Engineer: The target is a bacterial VWFA domain-containing protein: MAKKASKNKENNTTPNPEIPEMKVAVGEGMRRLPVYLLLDTSGSMAGAPIEAVRRGLELFKQEGEQDTEMKETIHVGIITFGGEADFITRSLIPFDDFEPPALSANGQTPLGQAFWLLIESLDKDVKAPIKGKEKGDYKPLIFVLTDGQPTDEWQEPREEILKREKKKVINIITVGCGPYINQENLKDIAIGPTFNMGSDDASFRKFFQWVTQTAMTVTKSVTQPGGGEKPTTISPPPEGIQYIP

The starting design is a 71-residue minibinder: MSEDEELLELVMLAMKWALMLIFMDDDDLSDEDEEEAASLFKEMYSAKDIEEMDEVIEKLEELVRKVRNGN

Backbone model:
């Protein structure tokens, strides 16, 4: 007796979302979400601001430790720029291995050096996709916090970031803090959305809470089978962190 | 709602569409779609008011739908 041919059903239709669901290849391990923090530690951050940054990093660790998906998915890179730029974590490290560093504030604002360290890490530590074989890491989330004007050559490394990311760099969020920030320079260095805030303790706490909440939200969205019920989005900034058009 | 508050809501909506493009599989975007996305992200950063942001959002939505239907 002849058997019927297999039916050709193509289930390409998504039931009801206005927004496409992400797909994860069957059998792959959990993909990583890199989170980079580029933190201004220049001399103007001395005193209360740098201490607030240190406490904000402690808050980020404490809140993230309570979230199983964040612990399993997030890999952290910390770059500081003040006097010199320094890659504190030396690579992308698992969230569980991250320990909030001791920080001190001094010197000028070498953002260009920080961008070169970021580029080196993006090239070396982020797992790139292999077309047709491997998806690689999720697109990194990058937060830049600065209270000053860059003091070195930053345009060239910014262009190199654009090239390496194939111009898909909407995920670089820049926040200026304090009364002396040059907003025109902020807009020039930002590739993605640009915000401003105060330099008081509450502002820094809100910033690190926002970083944490955004990392949690993105992680949950990308790790849910077939996508979550809600679309992927960045958490809205808290009151006091203002968008710069 | 003030104009500043409305603009922030539109920025967050634009970012939602933009992030969908960013988290799409690289195999799902052609080189032309990637270039269009990059151009729209640049327009988003340059948008100064509600009207300009609305235009970017419409284009971002159209690109997302185009990519979904083309794959």
């Amino acid at each position: 007796m002849a058997k019927k041919a297999s039916k050709n059903k193509e289930n390409n239709t998504t039931p009801n979302p206005e927004i496409p669901e992400m797909k994860v290849a069957v059998g792959e391990g959990m993909r990583r979400l890199p989170v980079y923090l580029l933190l201004d530690t220049s001399g103007s951050m001395a005193g209360a601001p740098i201490e607030a940054v240190r406490r904000g990093l402690e808050l980020f660790k404490q809140e993230g430790e309570q979230d199983t998906e964040m612990k399993e998915t997030i890999h952290v890179g910390i770059i500081t720029f003040g006097g010199e730029a320094d890659f504190i974590t030396r690579s992308l490290i698992p969230f569980d291995d991250f320990e909030p560093p001791a920080l001190s504030a001094n010197g000028q604002t070498p953002l260009g050096q920080a961008f070169w360290l970021l580029i080196e890490s993006l090239d070396k530590d982020v797992k790139a996709p292999i077309k047709g074989k491997e998806k690689g890491d999720y697109k990194p989330l990058i937060f830049v916090l600065t209270d000053g004007q860059p003091t070195d050559e930053w345009q060239e490394p910014r262009e190199e970031i654009l090239k390496r990311e194939k111009k898909k760099v909407i995920n670089i969020i820049t926040v200026g803090c304090g009364p002396y920030i040059n907003q025109e320079n902020l807009k020039d260095i930002a590739i993605g959305p640009t915000f401003n805030m105060g330099s008081d303790d509450a502002s820094f706490r809100k910033f690190f809470q926002w970083v944490t909440q955004t990392a949690m939200t993105v992680t949950k969205s990308v790790t849910q089978p077939g996508g979550g019920e809600k679309p992927t989005t960045i958490s809205p900034p808290p009151e006091g962190i203002q968008y710069i058009p | 709602m003030s104009e500043d508050e409305e603009l922030l809501e539109l920025v967050m909506l634009a970012m939602k569409w933009a992030l969908m493009l960013i988290f799409m599989d690289d195999d799902d975007l052609s080189d032309e779609d990637e270039e269009e996305a990059a151009s729209l992200f640049k327009e988003m950063y340059s948008a100064k008011d509600i009207e300009e942001m609305d235009e970017v959002i419409e284009k971002l939505e159209e690109l997302v739908r185009k990519v979904r239907n083309g794959n």

How does it sit?

Analyst: Its first helix lays Val11, Met12, Met15, Leu19 and Phe23 across a largely nonpolar target surface that includes Pro193, Val222, Ile234 and Tyr243. The following loop pairs Asp25 and Asp26 with target Lys135 and Lys168, and the second helix reaches target Ile170. All structures and binding effects here are computed predictions, not measurements. Each variant is compared with the reference, the best design so far.

Engineer: What do methionine 20 to glutamine and tyrosine 45 to arginine do?

Analyst: Computed binding goes up, making this the reference. Gln20 brushes target Thr232, where methionine had no steady contact. Tyr45 covered the target's Ile170 and Ile191 through Pro193; Arg45 keeps Ile191 and sits near the like-charged Arg158. These contacts don't explain the gain.

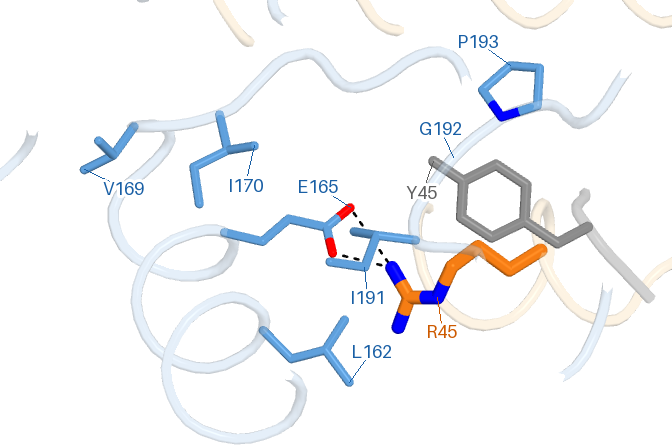
Tyrosine 45 to arginine near target Ile170, Ile191 and Pro193, with the old side chain gray, the new orange and target residues blue. Here and below, any dashes link polar atoms that lie close in one sampled model; only those that persist from model to model count as bonds in the text.

Engineer: And methionine 24 to isoleucine, aspartate 26 to leucine and arginine 45 to alanine?

Analyst: That scores far below the reference, with no reliable pose. Leucine cannot keep Asp26's salt bridge to target Lys139, and alanine offers Ile191 less surface. Either might matter; Met24 had no steady partner.

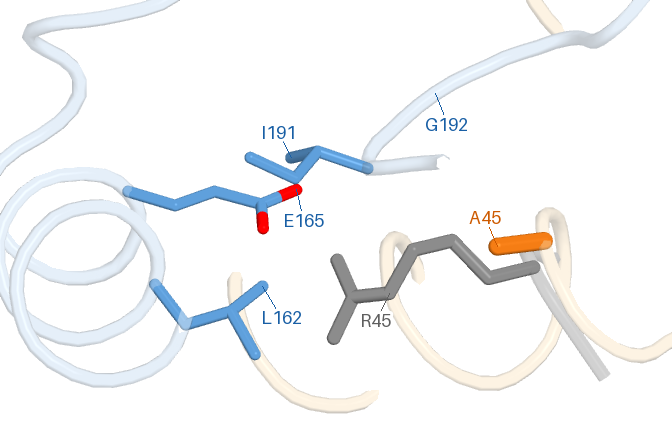
Arginine 45 to alanine, overlaid on the earlier pose near target Ile191 and Gly192.

Engineer: Aspartate 25 to serine, in the loop?

Analyst: It is predicted to be strongly deleterious, and the placement becomes uncertain. Asp25 bridged target Arg31 and Lys135. A short, neutral serine cannot pair with those charges, which likely explains the loss.

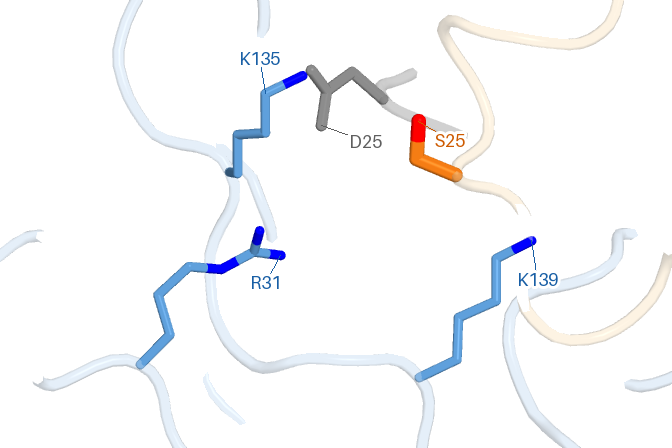
Aspartate 25 to serine beside target Arg31, Lys135 and Lys139.

Engineer: What about leucine 19 to lysine, phenylalanine 23 to methionine and aspartate 25 to glutamate?

Analyst: Computed binding drops sharply, leaving no dependable pose. Leu19 rested on target Thr232 through Ile234, and Phe23 on Tyr138, Val218 and Val222. A charge at binder position 19 may suit that greasy patch poorly, though the swaps aren't separated.

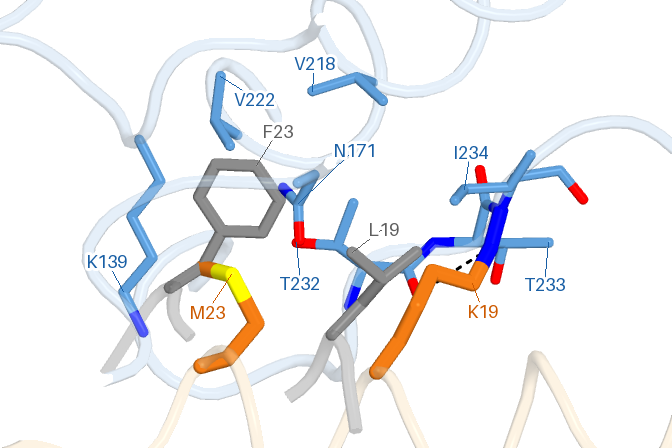
Leucine 19 to lysine and phenylalanine 23 to methionine near target Val218, Val222 and Ile234.

Engineer: Take aspartate 25 to glutamate with valine 11 to isoleucine and arginine 68 to lysine.

Analyst: The predicted effect is strongly negative. Ile11 still meets target Tyr243, and binder position 68 stays unengaged. Glu25 keeps the salt bridge to target Arg31 but loses the one to Lys135, so length may matter alongside charge.

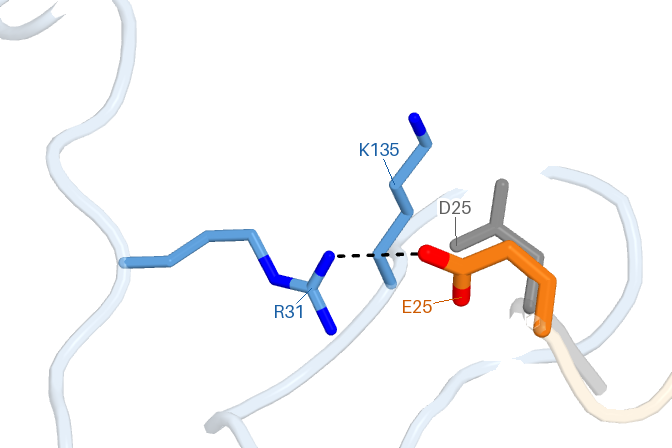
Aspartate 25 to glutamate beside target Arg31 and Lys135.

Engineer: Leucine 21 to phenylalanine, in the first helix?

Analyst: It scores far below the reference and cannot be placed with confidence. Leu21 had no steady target contact, so the interface offers no explanation. The ring might disturb the binder's own packing.

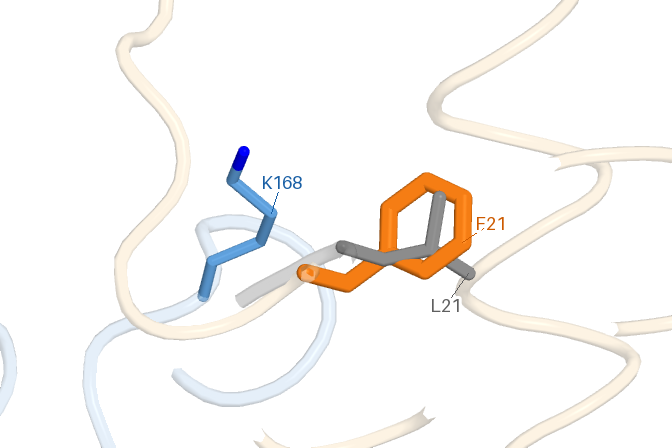
Leucine 21 to phenylalanine, overlaid on the earlier pose near target Lys168.

Engineer: How about isoleucine 22 to glutamate, methionine 24 to tyrosine, arginine 45 to alanine and alanine 47 to isoleucine?

Analyst: Computed binding goes down, and the pose moves. Glu22 gains a salt bridge to target Lys139 but loses isoleucine's contact with Asn171. Tyr24, Ala45 and Ile47 only graze the target. A new charge pair evidently doesn't guarantee a gain.

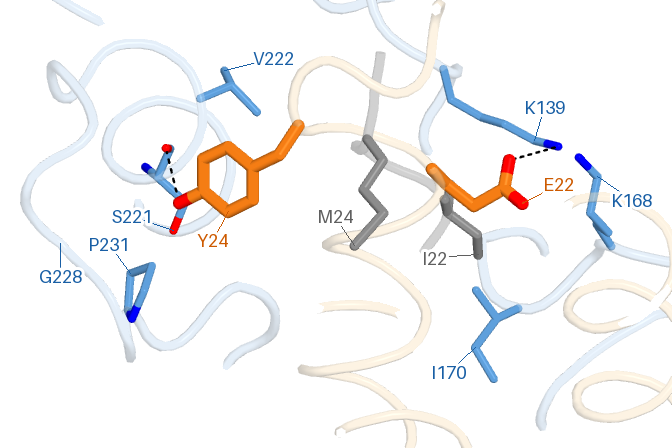
Isoleucine 22 to glutamate and methionine 24 to tyrosine near target Lys139, Ile170 and Gly228.

Engineer: Leucine 7 to lysine, leucine 19 to isoleucine, phenylalanine 41 to leucine and arginine 68 to methionine?

Analyst: The set is predicted to be highly deleterious, and no clear pose emerges. Leu7 lay against target Tyr243 and Pro245, and Leu19 against Ile234. Adding charge at one and branching near the backbone at the other could spoil the helix's fit. The other two positions had no steady partners.

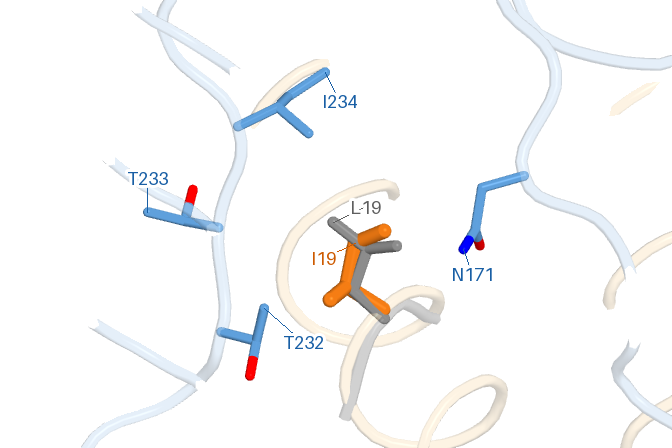
Leucine 19 to isoleucine, overlaid on the earlier pose near target Thr232, Thr233 and Ile234.

Engineer: Alanine 37 to tyrosine, in the second helix?

Analyst: This scores above the reference and replaces it. Tyr37 only skims target Val169, where alanine had no steady contact, but the binder shifts: Leu8 and Val11 reach target Phe195, and Met12 reaches Trp210. The benefit may come from that repositioning.

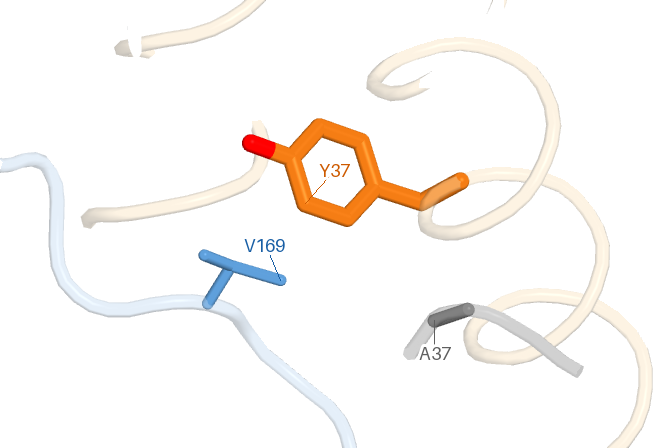
Alanine 37 to tyrosine beside target Val169.

Engineer: What follows from methionine 12 to phenylalanine and lysine 16 to valine?

Analyst: A large fall in computed binding. Phe12 keeps target Trp210 and Pro237 and adds Phe195, but Val16 loses lysine's hydrogen bond to the target's Thr233 backbone. Extra nonpolar contact may not repay that loss, or the rigid ring may fit poorly.

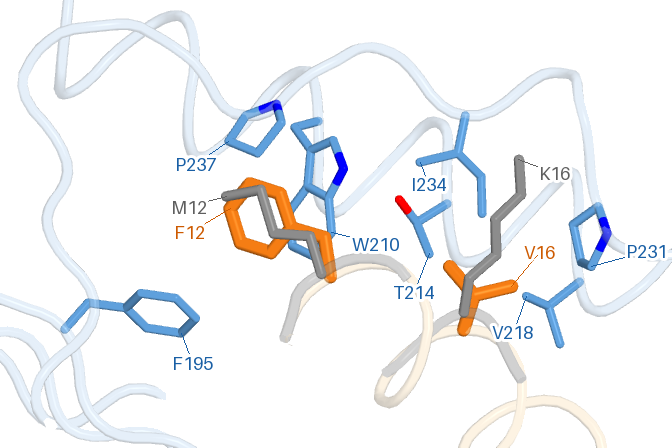
Methionine 12 to phenylalanine and lysine 16 to valine near target Phe195, Trp210 and Pro231.

Engineer: Leucine 21 to alanine, aspartate 26 to glutamate and glutamate 34 to aspartate?

Analyst: The variant scores far below the reference. Glu26 loses aspartate's salt bridge to target Lys168, while Asp34 retains Lys167 and position 21 stays marginal. The binder shifts, with Leu8 leaving target Phe195. Preserving charge need not preserve geometry.

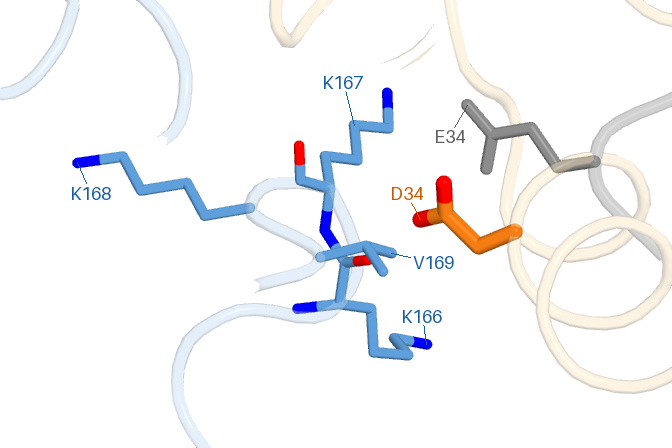
Glutamate 34 to aspartate beside target Lys166, Lys167 and Lys168.

Engineer: And leucine 8 to phenylalanine, glutamate 9 to aspartate, methionine 44 to glycine and arginine 45 to glutamine?

Analyst: The predicted effect is heavily negative, without a trustworthy pose. Arg45 hydrogen-bonded to the target backbone at Lys187, Ala190 and Ile191, which shorter glutamine may not reach. Leu8 and Glu9 both touched target Pro237, and glycine could loosen the second helix. No single cause stands out.

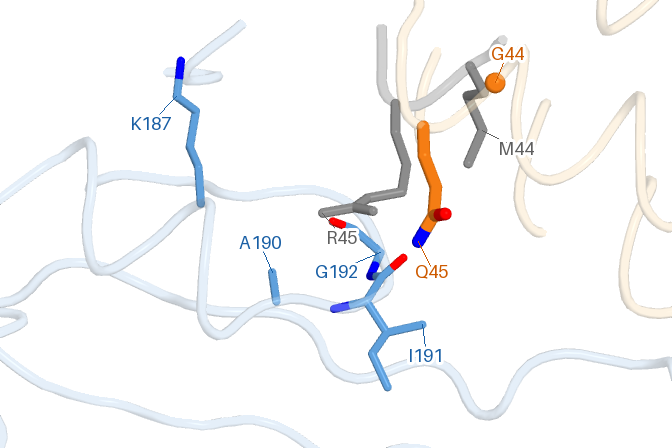
Arginine 45 to glutamine and methionine 44 to glycine, overlaid on the earlier pose near target Lys187, Ala190 and Ile191.

Engineer: Leucine 19 to phenylalanine, phenylalanine 23 to glutamine and leucine 29 to phenylalanine?

Analyst: Together they are predicted to be beneficial, and become the reference. As the pose shifts, binder position 19 trades target Ala215 and Val218 for Leu141, Asn171, Thr232 and Ile234. Gln23 gives up some nonpolar packing but hydrogen-bonds to the target's Lys139 backbone, and Phe29 keeps Lys168. Plausibly the new ring fills the greasy patch while glutamine suits its polar edge.

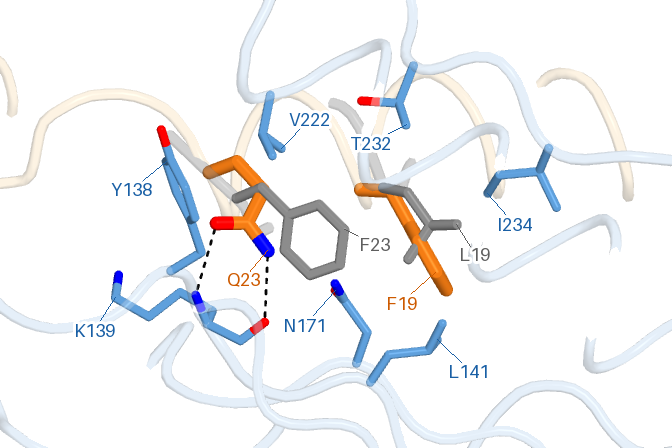
Leucine 19 to phenylalanine and phenylalanine 23 to glutamine near target Lys139, Leu141, Asn171 and Ile234.

Engineer: What about aspartate 26 to threonine with phenylalanine 41 to leucine?

Analyst: Computed binding falls steeply. Asp26's salt bridges to target Lys139 and Lys168 give way to a hydrogen bond with Lys139, while Leu41 still touches Glu165. The missing charge is the likelier cause, though it isn't isolated.

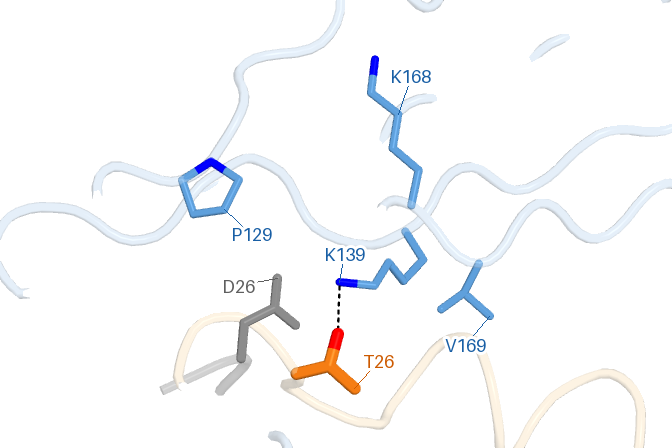
Aspartate 26 to threonine beside target Lys139 and Lys168.

Engineer: Leucine 8 to glutamine, isoleucine 22 to valine, alanine 38 to glycine and phenylalanine 41 to tyrosine?

Analyst: The predicted effect is positive, so all four enter the reference. Tyr41's hydroxyl allows a hydrogen bond to target Glu165. The smaller Val22 adds contact with Ile170 and a backbone hydrogen bond with Lys168. Binder position 8 moves from target Pro237 to Tyr243, and Gly38 eases off Lys166. The credit can't be divided.

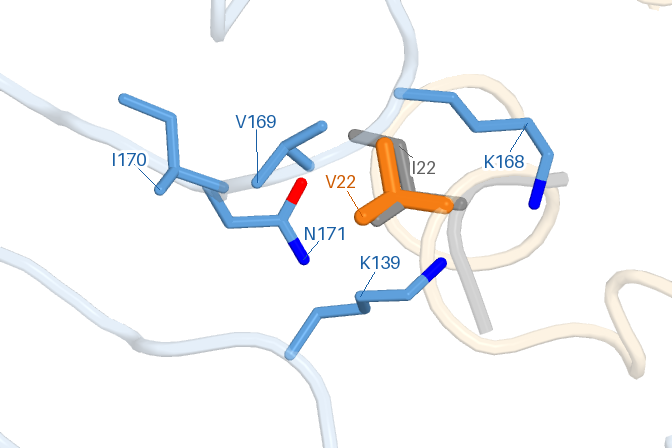
Isoleucine 22 to valine among target Lys139, Lys168, Ile170 and Asn171.

Engineer: Glutamine 20 to asparagine?

Analyst: It scores below the reference. The shorter amide bonds to the target's Lys230 backbone in place of Thr233, and binder Lys16, Phe19 and Val22 lose backbone hydrogen bonds. Glutamine's reach seems to keep the helix aligned.

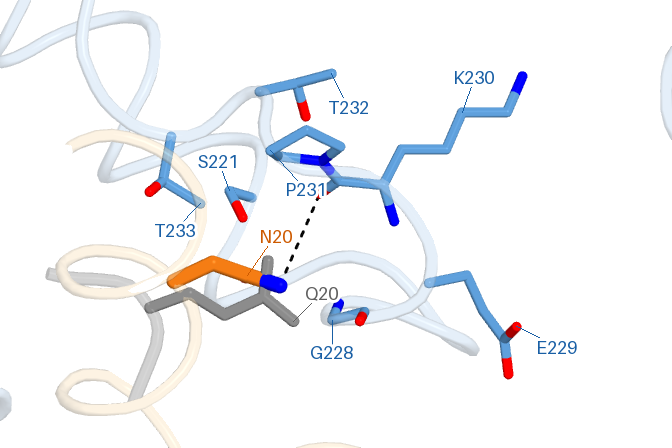
Glutamine 20 to asparagine near target Lys230 and Thr233.

Engineer: Glycine 38 to alanine with isoleucine 57 to alanine?

Analyst: Computed binding goes far down. Ala38 loses glycine's faint touch on target Lys166, the pose moves, and binder Leu13 and Lys16 leave target Pro231. Position 57, in the third helix, has no steady target contact either way, so trimming it may weaken the binder's core.

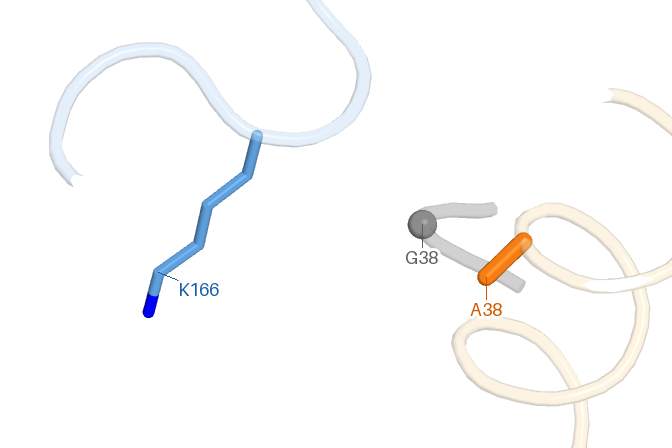
Glycine 38 to alanine beside target Lys166.

Engineer: Which design comes out best?

Analyst: The reference that gained Gln8, Val22, Gly38 and Tyr41, on top of Phe19, Gln20, Gln23, Phe29, Tyr37 and Arg45. It scores far above the start, with a confidently predicted interface: MSEDEELQELVMLAMKWAFQLVQMDDDDFSDEDEEEYGSLYKEMRSAKDIEEMDEVIEKLEELVRKVRNGN

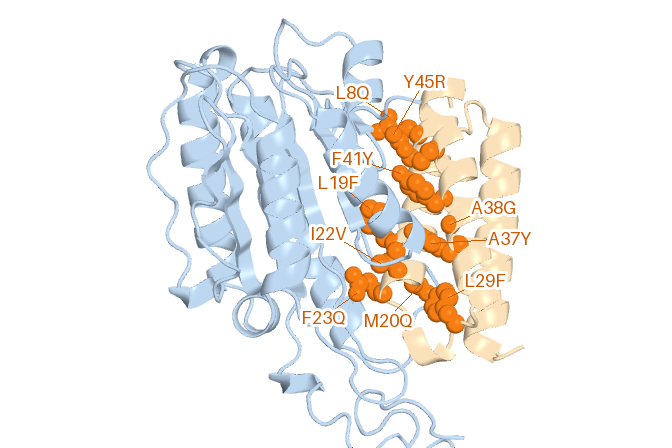
The final complex, with the target pale blue, the binder pale orange and side chains that differ from the start as orange spheres.

Engineer: So what does this target want?

Analyst: The predictions favor a nonpolar face on the first helix, with Val11, Met12, Met15 and Phe19 covering target Tyr243, Phe195, Pro193 and Ile234. Long polar side chains border it: Lys16 and Gln20 at target Thr233, and Gln23 at Lys139, beside a compact Val22. The loop does best with aspartates at 25 and 26, facing target Lys135, Lys139 and Lys168. On the second helix, Tyr37 lies against target Lys166 and Lys168, Tyr41 bonds to Glu165, and Arg45 to the Gly192 backbone.

They disfavor serine at 25, asparagine at 20 and phenylalanine at 21, each seen alone. Combined swaps argue more tentatively against lengthening either loop aspartate, neutralizing Asp26, placing lysine at 7 or 19, or trimming Ile57.